Student: An isoleucine sits among acidic residues on a helix of this target, a DUF488 domain-containing protein from Methanobacteriaceae. Its sequence is: MTRKVFTIGHSNHPFSRFMELIQKQGVQMVVDVRTRPYSKYTPYFSKKPLEEGLKEYHLEYVYLGKKMGGKPDDPRFYHDGELLYHLIEDDAKYQEGLIQLLELAGDNQVVVMCSEEDPFHCHRHHLISQSLLKHGFSITHIRGNGDLEKVRSDYQARLF

The starting minibinder is: MTAREIKREIKPLVQIYVLLRRAVRRNGGSPEGKRAVEILSPIIIRMFAEDRRVKRREAAARNQ

How do they meet?

Tutor: That isoleucine is the target's I99. The binder's first helix lies across it and reaches toward E89 and D90, while the second runs from I99 toward E103 and D107. All structures and binding changes here are computed, not measured. Each design is compared with its parent, the best so far. Mutations are always in the binder, and the partners I name belong to the target.

Student: I39, on the second helix, has no steady partner. Summarise the predicted effect of I39->N.

Tutor: Enhanced binding, so this becomes the parent. N39 has no steady partner either, and the contacts don't explain the gain.

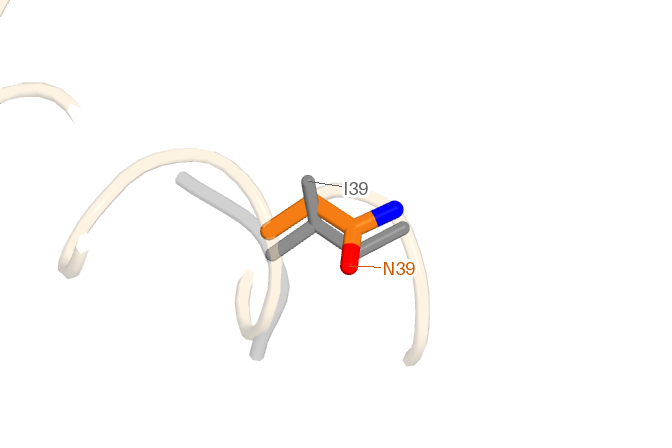
I39->N, with no target residue close enough to draw; close-ups show old side chains in gray, new ones in orange and target residues in blue. Each close-up shows one of several predicted models, with close polar atoms joined by dashes; the text follows the consensus of the predictions, so the two can differ.

Student: V18, on the first helix, packs against A92 and Q95. R52, on the second, forms salt bridges with E103 and D107 and touches L104. With V18->I and R52->Y, would predicted binding strengthen?

Tutor: No, it would weaken greatly, leaving no reliable pose. Isoleucine may crowd its spot, and tyrosine lacks arginine's charge. Either could be responsible.

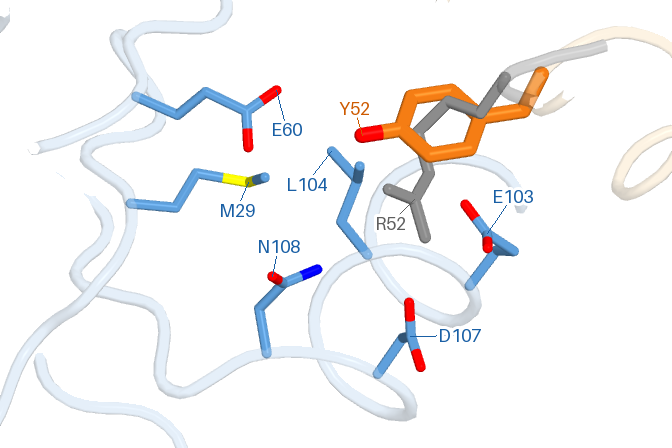
R52->Y overlaid on the parent's pose, near the target's E103, L104 and D107.

Student: Is binding predicted to improve with V18->N alone, at that A92 and Q95 contact?

Tutor: No, it is far worse, and the binder's placement becomes uncertain. A polar amide probably suits this close packing less than valine does.

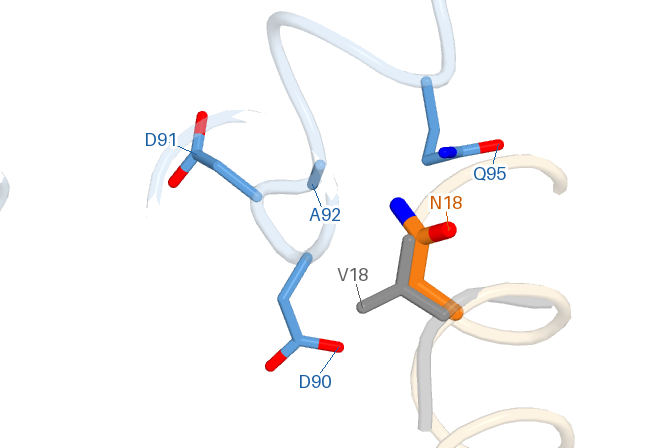
V18->N overlaid on the parent's pose, near the target's A92 and Q95.

Student: Y17 rests on I99, and I45 on L102 and E103. What is expected from Y17->R with I45->F?

Tutor: Greatly reduced binding, with no trustworthy arrangement. Arginine puts charge beside hydrophobic I99, and phenylalanine may be too bulky, but their effects can't be separated.

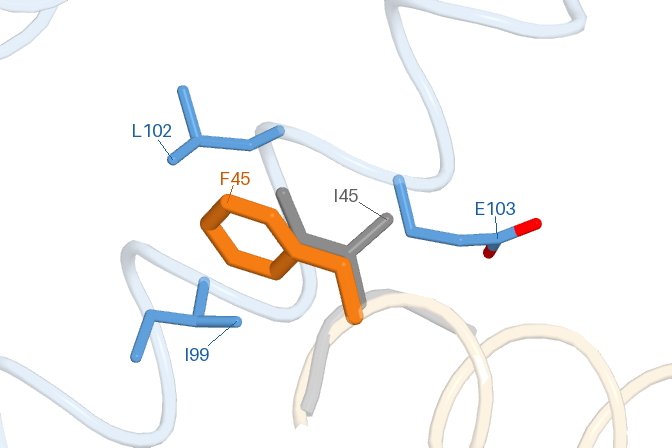
I45->F overlaid on the parent's pose, near the target's I99, L102 and E103.

Student: K34 and K55, both on the second helix, make no lasting contact. Would K34->M with K55->E strengthen modelled binding?

Tutor: Yes, and both carry forward. M34 packs against L159 and F160 at the target's C-terminus, while E55 stays unengaged. The added hydrophobic contact plausibly helps, though neither mutation is tested alone.

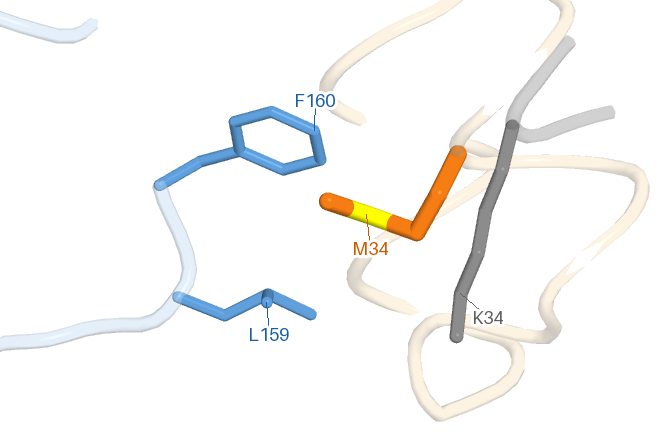
K34->M beside the target's L159 and F160.

Student: A49 packs against E103. Is the binder predicted to do better with A49->L?

Tutor: No, far worse, with no dependable pose. A branched, nonpolar side chain may fit awkwardly against that glutamate.

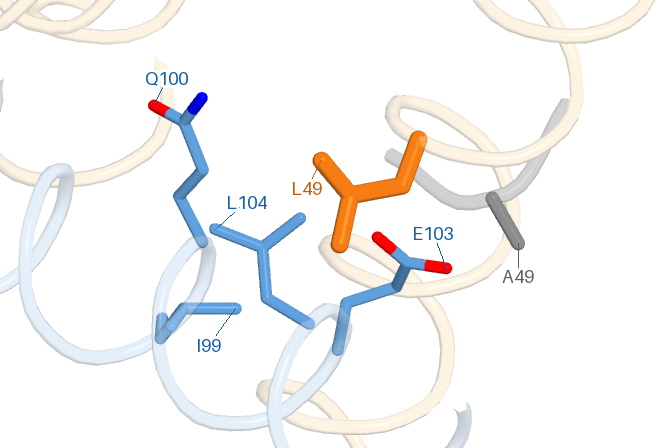
A49->L overlaid on the parent's pose, near the target's Q100, E103 and L104.

Student: Y17 covers I99, and R52 pairs with E103 and D107. Summarise the prediction for Y17->F with R52->A.

Tutor: Much weaker binding, without a convincing complex. Phenylalanine keeps the ring, whereas alanine cannot form salt bridges. I suspect the lost arginine, but the missing hydroxyl could matter too.

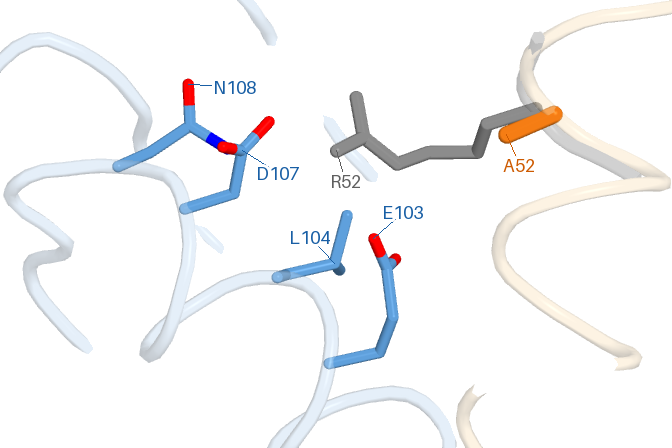
R52->A overlaid on the parent's pose, near the target's E103, L104 and D107.

Student: On the second helix, S41 only grazes I99 and H135, and P42 has no steady partner. With S41->L and P42->S, would computed binding strengthen?

Tutor: Yes, making this the new parent. L41 packs onto I99, S42 stays out of contact, and the binder's R21 gains a hydrogen bond to the E89 backbone. Leucine probably covers I99 better, and removing proline may steady the helix. Neither gets sole credit.

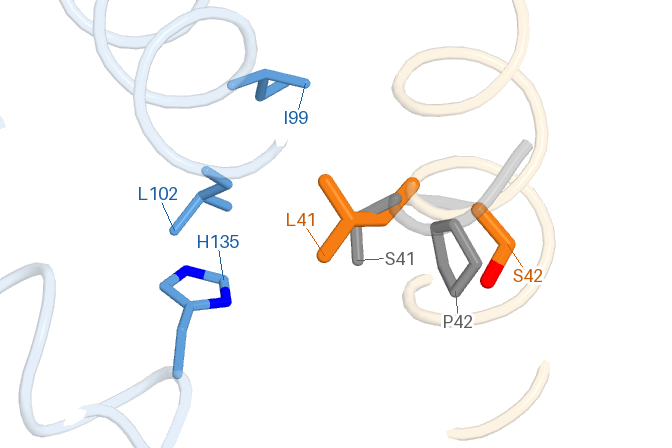
S41->L and P42->S, with the target's I99, L102 and H135.

Student: F48 lies across E96, I99, Q100 and E103, and R52 still holds its salt bridges. Is predicted binding better with F48->M and R52->H?

Tutor: No, worse. M48 keeps only I99 and Q100. H52 touches L104 and hydrogen-bonds to E103, but the salt bridges are gone. The binder's I45 also loses L102, while R21 loses its backbone bond and nears the like-charged K134. Reduced packing and charge pairing may both contribute.

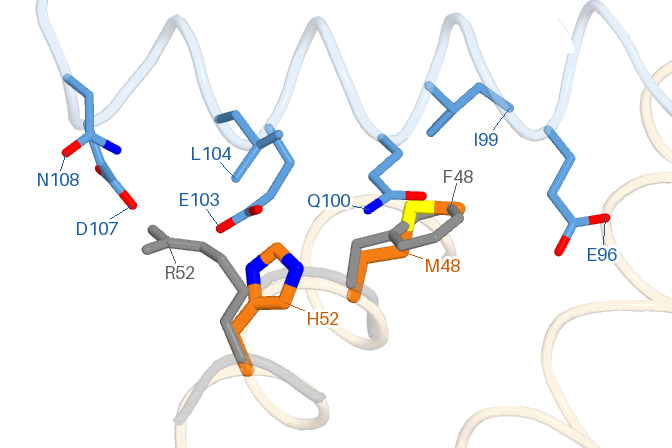
F48->M and R52->H, with the target's E96, I99, Q100, E103, L104 and D107.

Student: A49 touches E103, and R56 forms a salt bridge with E60 on a target strand. What is the modelled consequence of A49->K with R56->F?

Tutor: Essentially unaltered binding, so the parent stays. K49 packs on E103 and pairs with D107, while F56 has no steady partner and I45 loses L102. Gains and losses may cancel. Position 49 can evidently hold something longer than alanine, perhaps because lysine is flexible and positive.

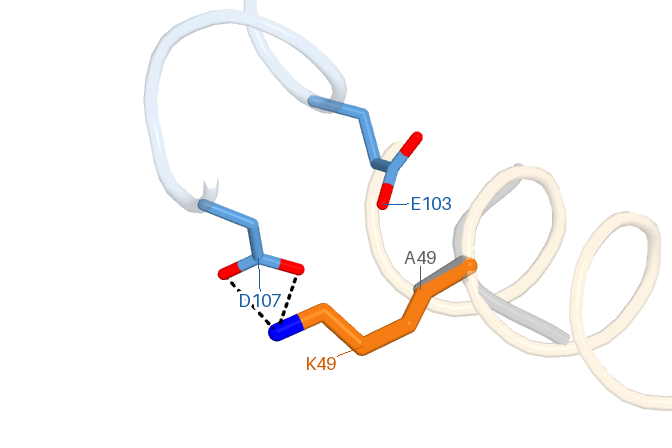
A49->K beside the target's E103 and D107.

Student: In this parent M34 touches F160, and R56 pairs with E60. Would M34->L with R56->K raise predicted affinity?

Tutor: No, it would stay about the same. Both conservative replacements keep those partners. The binder's R21 and R25 also reach F160, without evident benefit.

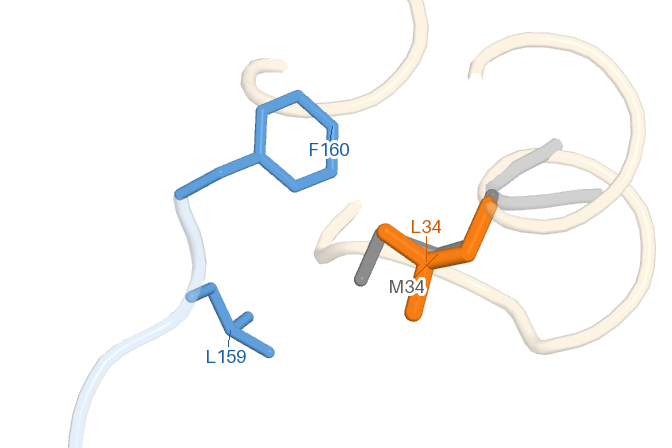
M34->L beside the target's L159 and F160.

Student: On the first helix, V14 nestles against A92, Q95 and E96, while R25 pairs with E89 near the like-charged K134. Is binding expected to improve with V14->S and R25->W?

Tutor: No, it is far worse, and no pose is well supported. Serine offers less nonpolar surface and tryptophan gives up a salt bridge, so either may be costly.

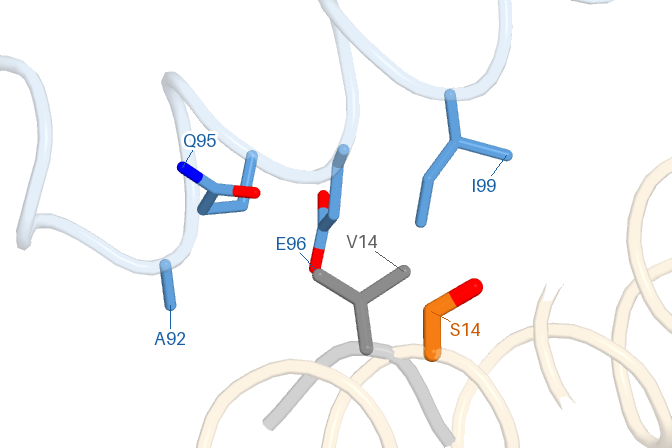
V14->S, with the target's A92, Q95, E96 and I99.

Student: K11 forms a salt bridge with E96, as R56 does with E60. Summarise the prediction for K11->T with R56->K.

Tutor: Little change in binding. T11 hydrogen-bonds to E96, the binder's I10 now packs against that glutamate, and K56 only brushes E60. These outer salt bridges seem replaceable.

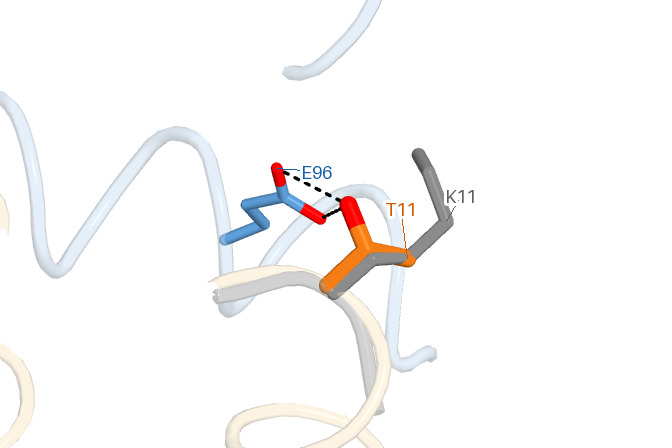
K11->T beside the target's E96.

Student: F48 spans E96 to E103, and A49 touches E103. With F48->M and A49->Y, would modelled binding strengthen?

Tutor: No, it would weaken. Both positions keep their partners, so the contacts don't explain it. Both designs with M48 fall behind, hinting that the ring matters, but each carries another mutation.

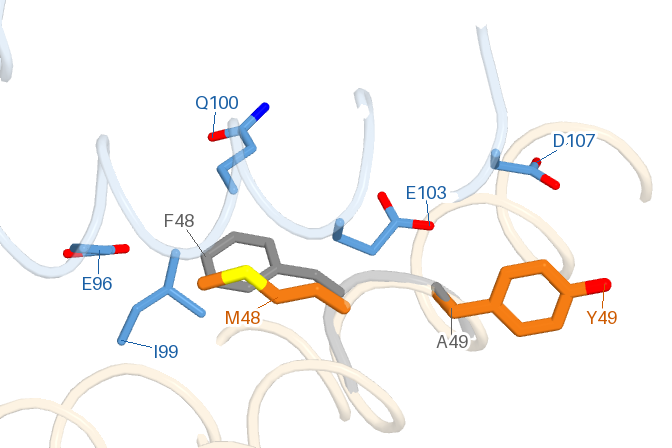
F48->M and A49->Y, with the target's E96, I99, Q100, E103 and D107.

Student: I10 just reaches E96, and V14 packs on A92, Q95 and E96. Is predicted binding better with I10->K and V14->T?

Tutor: No, far worse, with no clear docking position. Threonine has valine's shape but swaps a methyl for a hydroxyl. Together with the serine design, this suggests position 14 prefers a nonpolar group, though K10 could contribute.

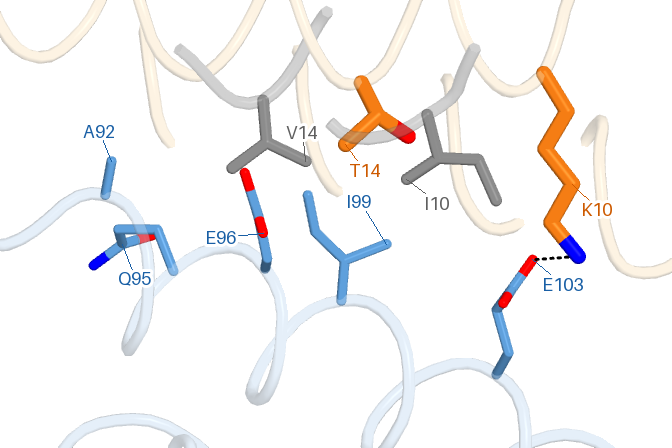
I10->K and V14->T, with the target's A92, Q95, E96 and I99.

Student: L41 packs on I99. What is expected from L41->W?

Tutor: Greatly reduced binding. W41 touches I99, L102 and H135, but the binder's Y17 shifts from I99 to Q95, I45 shifts from L102 to I99, and R22 stops packing on D90. The large ring seems to win its contacts by disturbing others.

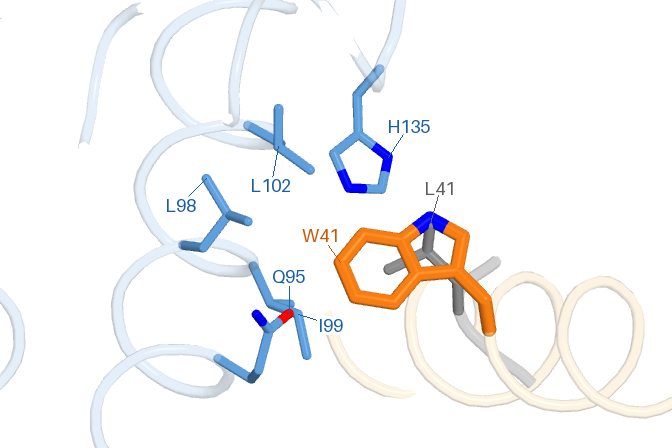
L41->W, with the target's Q95, I99, L102 and H135.

Student: Which design is best overall?

Tutor: The one carrying I39->N, K34->M, K55->E, S41->L and P42->S. It is predicted to bind far better than the start, with a confidently modelled interface: MTAREIKREIKPLVQIYVLLRRAVRRNGGSPEGMRAVENLLSIIIRMFAEDRRVERREAAARNQ

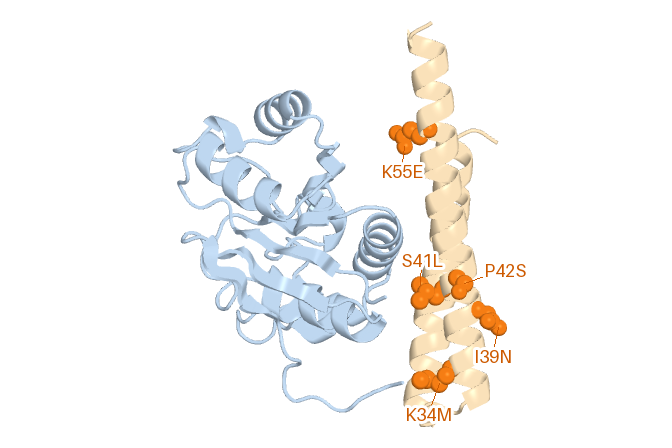
The final complex, with the target pale blue, the binder pale orange and side chains that differ from the start as orange spheres.

Student: So what does this target want from a binder?

Tutor: The predictions favor a snug hydrophobic cover for the target's I99, made by the binder's Y17, L41, I44 and F48, with I45 alongside on L102. Small nonpolar valines at 14 and 18 suit A92 and Q95, and methionine or leucine at 34 can reach F160. Around that core, the binder's R21, R22 and R25 meet the acidic E89 and D90, and R52 meets E103 and D107. The charges at 11 and 56 look more negotiable.

The predictions disfavor asparagine at 18, leucine at 49 and tryptophan at 41. Paired mutations also caution, less conclusively, against polar residues at 14 and against replacing Y17, F48 or R52.